# Side-chain edits in a minibinder against G/U mismatch-specific DNA glycosylase

The starting design was a 69-residue minibinder that lay with its first and third helices against G/U mismatch-specific DNA glycosylase, a DNA repair enzyme. All structures and binding outcomes described here were computed, and none was measured experimentally.

Target sequence: MPDDLPHRLPDQLRANLRLVFVGTAASTRSAKLGHYYAHPGNRFWRALHEAGITPRRYRPDEFAALLALGIGFTDLSKTGAGMDREIARPSFDVIGFRAKIETFRPKTIAFTSKKAASLFYQRPTSALALGRQPTLTGFPAVFVLPSPSGAASGHWTLQPWRELAEWIAPM

Starting design: MLTEEERDAALDRRYMLIDAKVLIEEAEQKGKGPVAEELRKVREAVLNGEIDPESYDKESDRLEKLLNQ

A model of the two together, with the target as the first chain:
């Protein structure tokens, strides 16, 4: 079997979730492990608990249990496309993402980085603010969160995650 | 009685061990013995409480790149 299959994680979606987290693409490590936000140094899971989104600290291998809390996961990524991996660029499928939102109708979505939000809004990251975004008619509430990755640790702040927690509680 | 900080560290160590196991198995399957040995040293540092998650990520990411060479 070819090892050029996408490193994308399967969506964790069902109808009427309280919240869906939206990243750009699974890292190689996350795809390899089959777990969302799986790098041990990623702040995602600690941030969920510290902000009050989850009632305890979950491990990445417990990601599917968040569906019982009304929380799902997806990414903007498409399957990688090139015949030469060094030339191929990841494809992001914003149209497909919007179709998922129309199908599953979550109450809130949260982009886990300004990069993910930039792809969705078609605006540079410097033009985007963290936190709650202006309302789009017929669309869920939208949050933009600081990236939880270790590479972004120099400007880490929990406050937009706390704002998200207050927005979705309790349903 | 563990503090919240101690519980978090234990969860981090537990998941680092899960991660290391996957990388070591891949290194062995690819015949990358020297990389597998370096990963085992990183795993020992995890077991001994000598490495935090950010440092673990730096080392394991470096070693993972070598698996693809």

Along the binder's first helix, D8 and D12 formed salt bridges with target R57, Y15 lay among target L33, H35, A38, P60 and D61, and D19 and E26 paired with target R29 and K32, respectively. From the third helix, binder P53, Y56 and D57 gathered around target P40, while binder S60, D61 and E64 engaged target R29.

Each trial applied edits to the best binder so far, called the parent sequence.

## Trial 1: R14E and Y15H

Binder R14 lay against the like-charged target R59, and binder Y15 hydrogen-bonded to target H35 within its broad patch of contacts. With R14E and Y15H, predicted affinity hardly moved, and the parent sequence was kept. E14 only grazed target R59, forming no salt bridge, while H15 rested on target P40 and P60. The tyrosine's wider contacts therefore appeared dispensable.

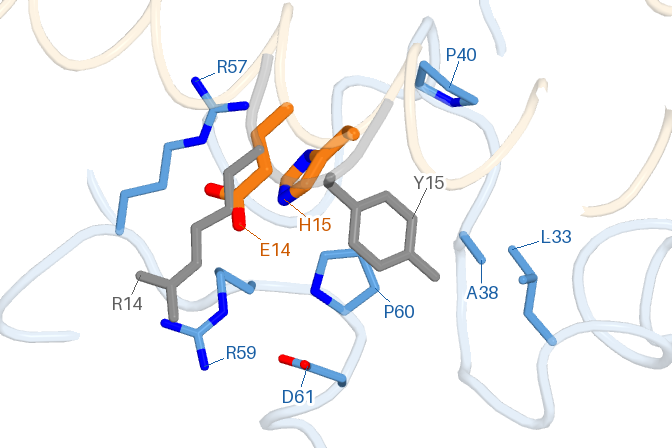
Y15H and R14E near target L33, P40, R59 and P60, with old side chains in gray, new ones in orange and target residues in blue. Only one of the repeated predictions is pictured each time, with dashes for its possible hydrogen bonds; only those that persist from model to model count as bonds in the text.

## Trial 2: L11H and E54G

L11H replaced a leucine resting against target R57 and R59, and E54G removed a glutamate paired with target R43. Predicted affinity fell sharply, and both edits were dropped. The binder could no longer be placed reliably. Histidine may suit the arginines' aliphatic stems poorly, and glycine may loosen the third helix, but the effects could not be separated.

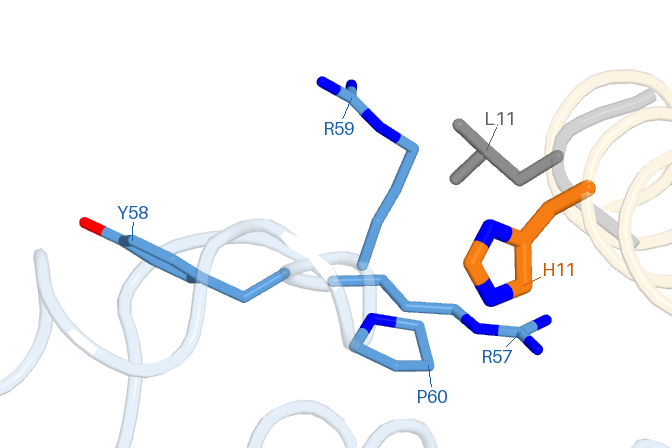
L11H beside target R57, Y58, R59 and P60.

## Trial 3: P53M and D57A

Binder P53 and D57 both touched target P40, and the aspartate also contacted target H39 and hydrogen-bonded to the backbone of target G41. P53M with D57A left predicted affinity about level, so the parent sequence stood. Both new residues still met target P40, although binder M16 and D19 lost it and binder E54 parted from target R43. Neither that salt bridge nor the backbone hydrogen bond seemed essential.

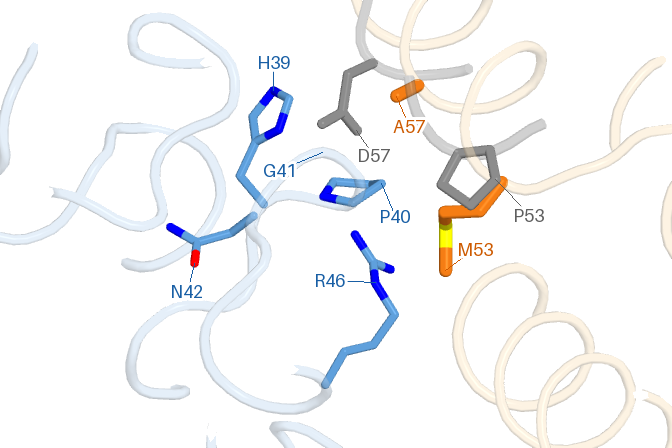
D57A and P53M beside target H39, P40 and G41.

## Trial 4: E4R and Y15V

E4R changed a glutamate that only brushed target H49, and Y15V shrank the tyrosine spanning target L33, H35, A38, P60 and D61. Predicted affinity rose, and the variant became the parent sequence. R4 hydrogen-bonded to target H49, and V15 nestled against target P40, R59 and P60. A compact nonpolar side chain plausibly suited the proline rings, though the new hydrogen bond could also have contributed.

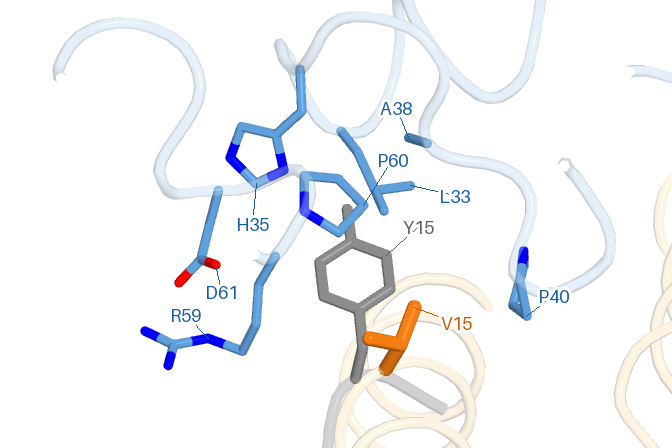
Y15V among target L33, H35, P40, R59 and P60.

## Trial 5: V15E and D19N

V15E put a charge where valine met target P40, R59 and P60, while D19N neutralized an aspartate that touched target P40 and paired with target R29. The calculation showed no clear preference, and the parent sequence remained. E15 still reached both prolines, and N19 hydrogen-bonded to target R29, perhaps compensating for the lost salt bridge. Position 15 evidently did not have to be nonpolar.

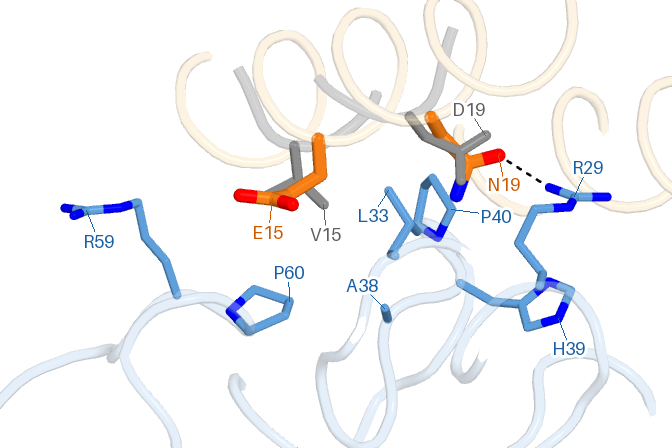
D19N and V15E near target R29, P40, R59 and P60.

## Trial 6: D12L and P53S

In the parent sequence, D12 bridged target R46 and R57, and P53 lay against target P40. Predicted binding was far weaker after D12L and P53S, which were discarded. No dependable binding arrangement emerged. Leucine could offer the arginines no countercharge, a plausible cause, although the serine may have shared responsibility.

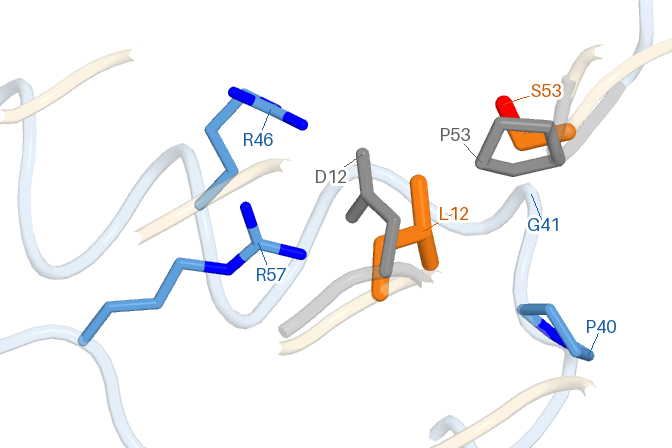
D12L and P53S, laid onto the parent sequence's pose, near target P40, G41, R46 and R57.

## Trial 7: D8E and D12E

D8E and D12E each lengthened an aspartate paired with target R57, the one at position 12 also reaching target R46. The calculation strongly disfavored the pair, leaving the parent sequence in place. The binder's position became uncertain even though its charge was conserved, suggesting that carboxylate placement mattered at one or both sites.

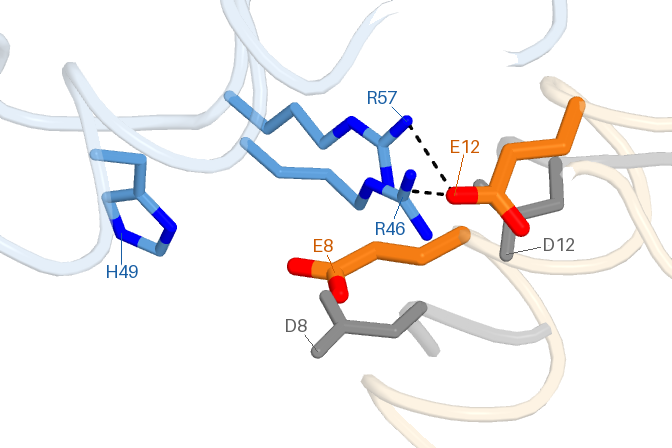
D12E and D8E near target R46, H49 and R57.

## Trial 8: L11I and R14H

Binder L11 touched target R57 and R59, and binder R14 sat against the latter. Predicted affinity was essentially unchanged by L11I and R14H, and neither was adopted here. I11 retained only target R57, while H14 lay against target R59 and hydrogen-bonded to it. Relieving the like-charge pairing again brought no evident benefit.

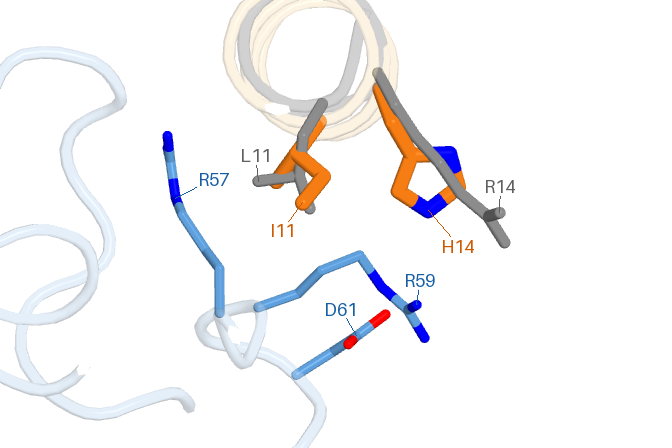
R14H and L11I beside target R57, R59 and D61.

## Trial 9: L11I and D57A

L11I again altered the leucine against target R57 and R59, this time with D57A, which trimmed the aspartate contacting target H39, P40 and G41. Predicted affinity was higher, and this variant became the parent sequence.

I11 leaned on target R57, A57 only skimmed target H39 and G41, and binder D61 gained a hydrogen bond to target H39. Meanwhile, binder R4 lost its hydrogen bond to target H49, and binder M16 and P53 withdrew from target P40. Alanine may have eased the fit against this loop, but each edit had been neutral in another combination, so neither could be credited alone.

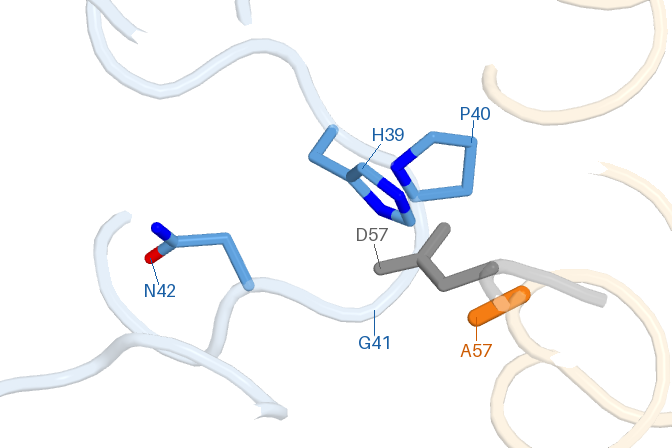
D57A beside target H39, P40, G41 and N42.

## Trial 10: Y56W and E64S

Y56W enlarged the ring resting on target P40, and E64S shortened a glutamate that bridged target R29 and K32. Predicted affinity dropped steeply, and the parent sequence was retained. S64 scarcely reached target R29, and although W56 still met target P40, binder V15 no longer did. Lost charge pairing or crowding by tryptophan may have outweighed new contacts from binder R4 and I11 to target H49 and R59, respectively.

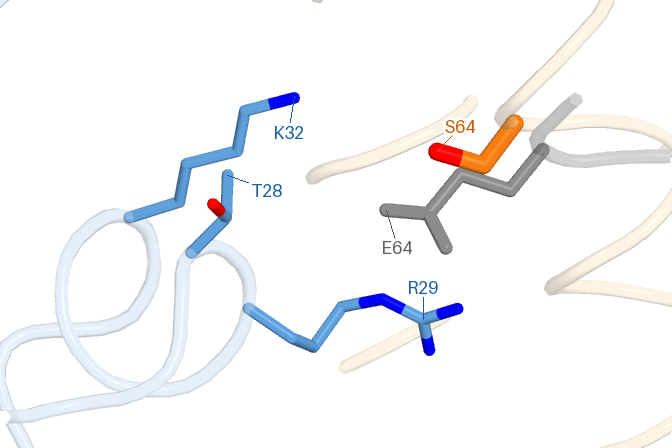
E64S beside target T28, R29 and K32.

## Trial 11: R4L and V22I

Binder R4 by now only brushed target H49 and E50, while binder V22 touched target L33. R4L with V22I made little difference to predicted affinity and was not carried forward. L4 stayed marginal and I22 preserved the contact with target L33, suggesting some latitude at both positions.

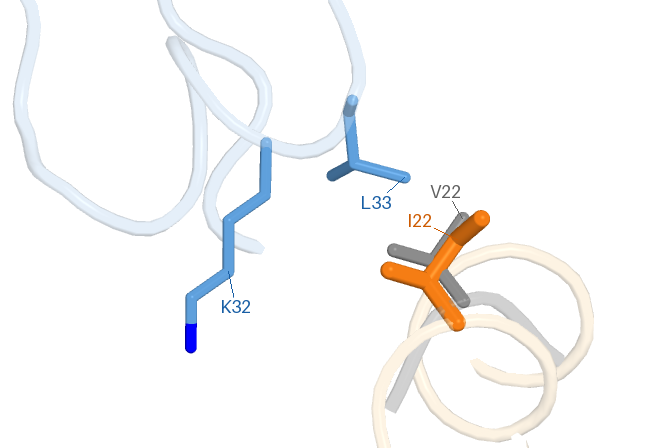
V22I beside target K32 and L33.

## Trial 12: D8S and L23P

D8S removed a carboxylate paired with target R57 but close to the like-charged target E50. L23P replaced a leucine lying along target R29. Predicted binding became much weaker, and the variant was set aside. The calculation gave no trustworthy placement for it. Proline probably disturbed the first helix, which obscured the cost of losing the salt bridge.

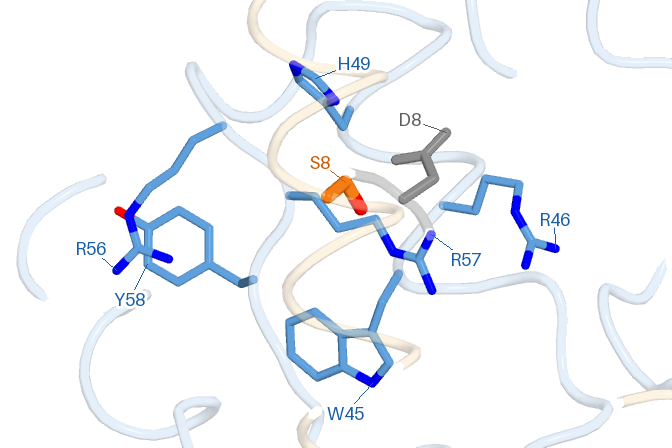
D8S, laid onto the parent sequence's pose, near target R46, H49 and R57.

## Trial 13: L23N and A57N

Asparagine replaced both the leucine against target R29 (L23N) and the alanine skimming target H39 and G41 (A57N). Predicted affinity was far lower, so the parent sequence stayed. N23 all but lost target R29, whereas N57 contacted target H39. The arginine's stem may have needed leucine's nonpolar cover, or the loop may have accommodated asparagine poorly.

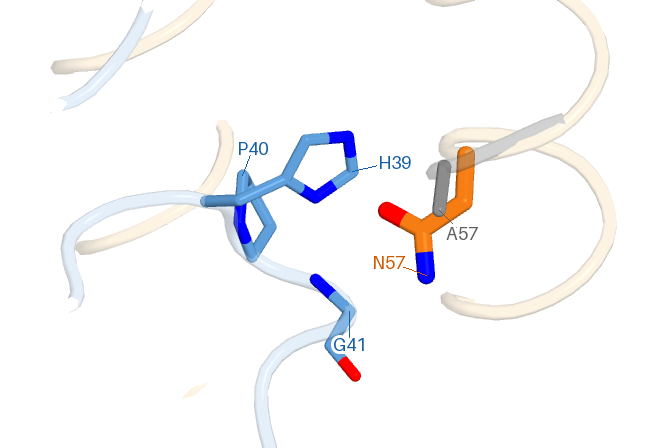
A57N beside target H39, P40 and G41.

## Trial 14: Y56W and E64D

Y56W, at the contact with target P40, was now combined with E64D, at the bridge to target R29 and K32. This pair was heavily disfavored by the calculation and was not kept. D64 preserved the salt bridges but lost the snug contact with target R29. W56 stayed on target P40, and binder V15 again left it. The repetition cast suspicion on tryptophan's bulk, although both trials also shortened residue 64.

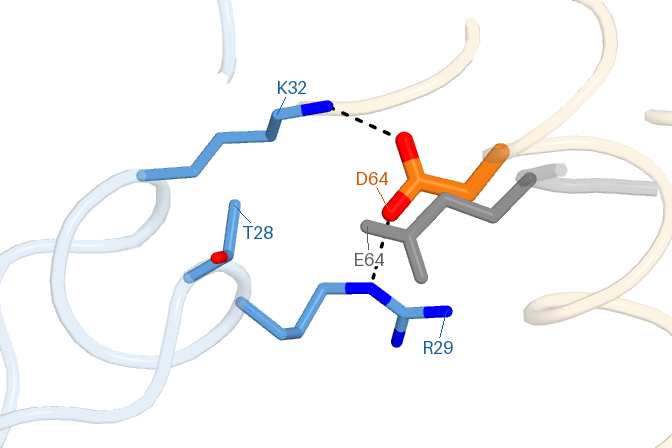
E64D beside target T28, R29 and K32.

## Trial 15: L23I and E26K

L23I reshaped the leucine against target R29, and E26K reversed the charge facing target K32. Predicted affinity fell, and the parent sequence was unchanged. I23 still touched target R29, but K26 found no stable partner. Binder E64 also lost target K32 and binder V15 lost target R59, while binder M16 regained target P40. Disrupted charge pairing around the target lysine was the likeliest explanation.

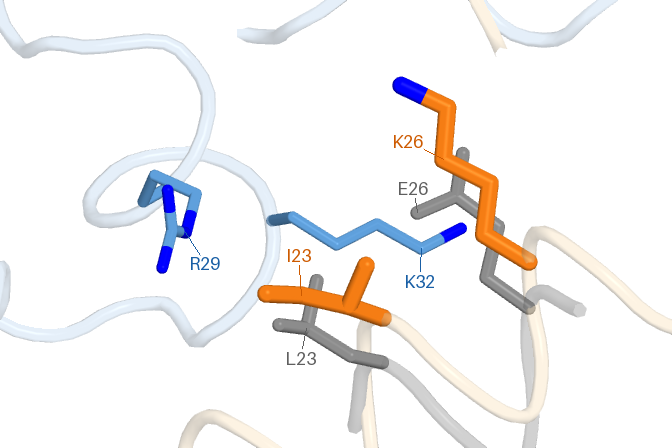
L23I and E26K beside target R29 and K32.

## Trial 16: L23F and P53A

Binder L23 lay against target R29, while binder P53 only grazed target P40, G41 and R46. With L23F and P53A, predicted binding was weaker, and both were dropped. F23 spread across target R29 and K32, binder E64 lost its close packing against that arginine, and A53 remained peripheral. The ring may have crowded the glutamate, though removing proline could also have mattered.

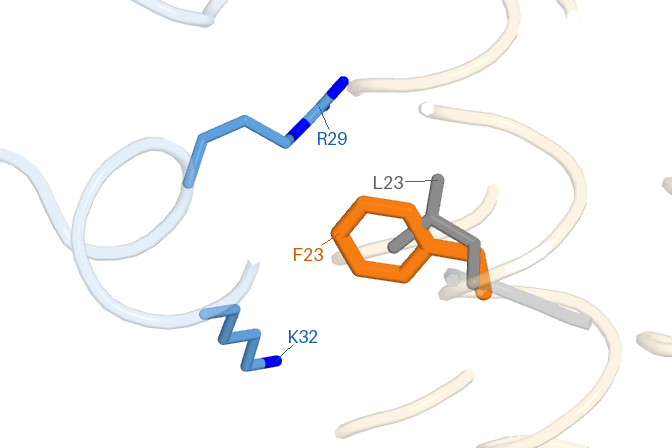
L23F beside target R29 and K32.

## Trial 17: D12G and E64D

D12G removed the side chain bridging target R46 and R57, and E64D shortened the one bridging target R29 and K32. Predicted affinity was lower, and the parent sequence was kept. G12 hardly reached target R57, although binder D8 added contact there, and D64 kept its salt bridges without the close packing. Lost charge pairing or glycine's flexibility probably contributed. The decline was milder than in trial 14, consistent with a cost from tryptophan there.

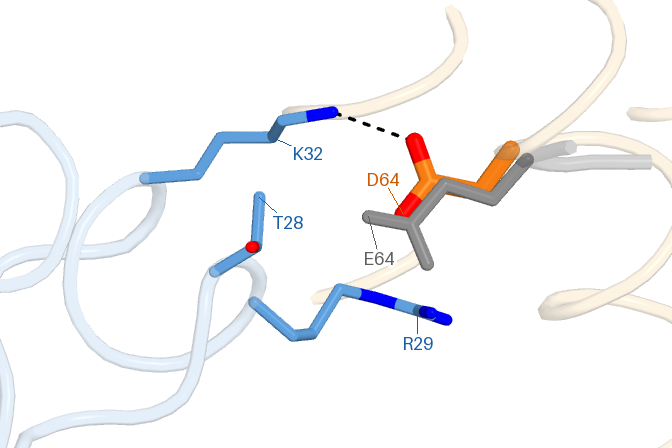
E64D near target T28, R29 and K32.

## Trial 18: R4Q and R14W

R4Q changed the arginine at the fringe of target H49 and E50, and R14W the one lying against target R59. Predicted affinity stayed about the same, and the parent sequence stood. Q4 settled against target H49 and W14 against target R59, which binder V15 ceased to touch. Both edited positions again appeared permissive.

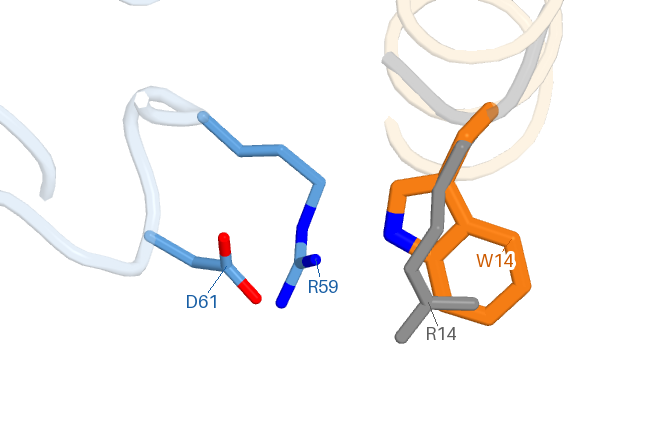
R14W beside target R59 and D61.

## The resulting design and the target's preferences

The best design overall came from trial 9 and carried E4R, L11I, Y15V and D57A. Its predicted affinity was far higher than that of the starting design, and its interface was modelled with confidence.

Final design: MLTREERDAAIDRRVMLIDAKVLIEEAEQKGKGPVAEELRKVREAVLNGEIDPESYAKESDRLEKLLNQ

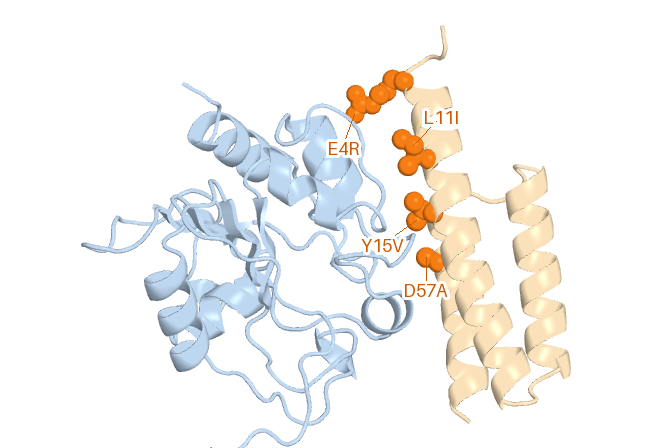
The final complex, with the target in pale blue, the binder in pale orange and side chains differing from the start as orange spheres.

Because edits came in pairs, preferences at single positions remained inferences. The predictions favored an acidic binder face against this basic surface, with aspartates at binder positions 8 and 12 for target R57 and R46, and glutamates at 26 and 64 for target K32 and R29. Binder D19, S60 and D61 completed the polar network around target R29, although asparagine was tolerated at 19 and the other two were never varied.

Between these charges, the predictions favored moderately sized side chains: binder I11 against target R57, V15 against target P40 and P60, L23 along target R29, Y56 on target P40, and a small A57 beside target H39. Binder position 22 accepted valine or isoleucine against target L33, and positions 4 and 14 accepted varied chemistry. The calculation disfavored variants that lengthened or removed the aspartates at binder positions 8 and 12, reversed the charge at 26, shortened E64, replaced L23, enlarged Y56 to tryptophan, or introduced glycine or proline into the contacting helices.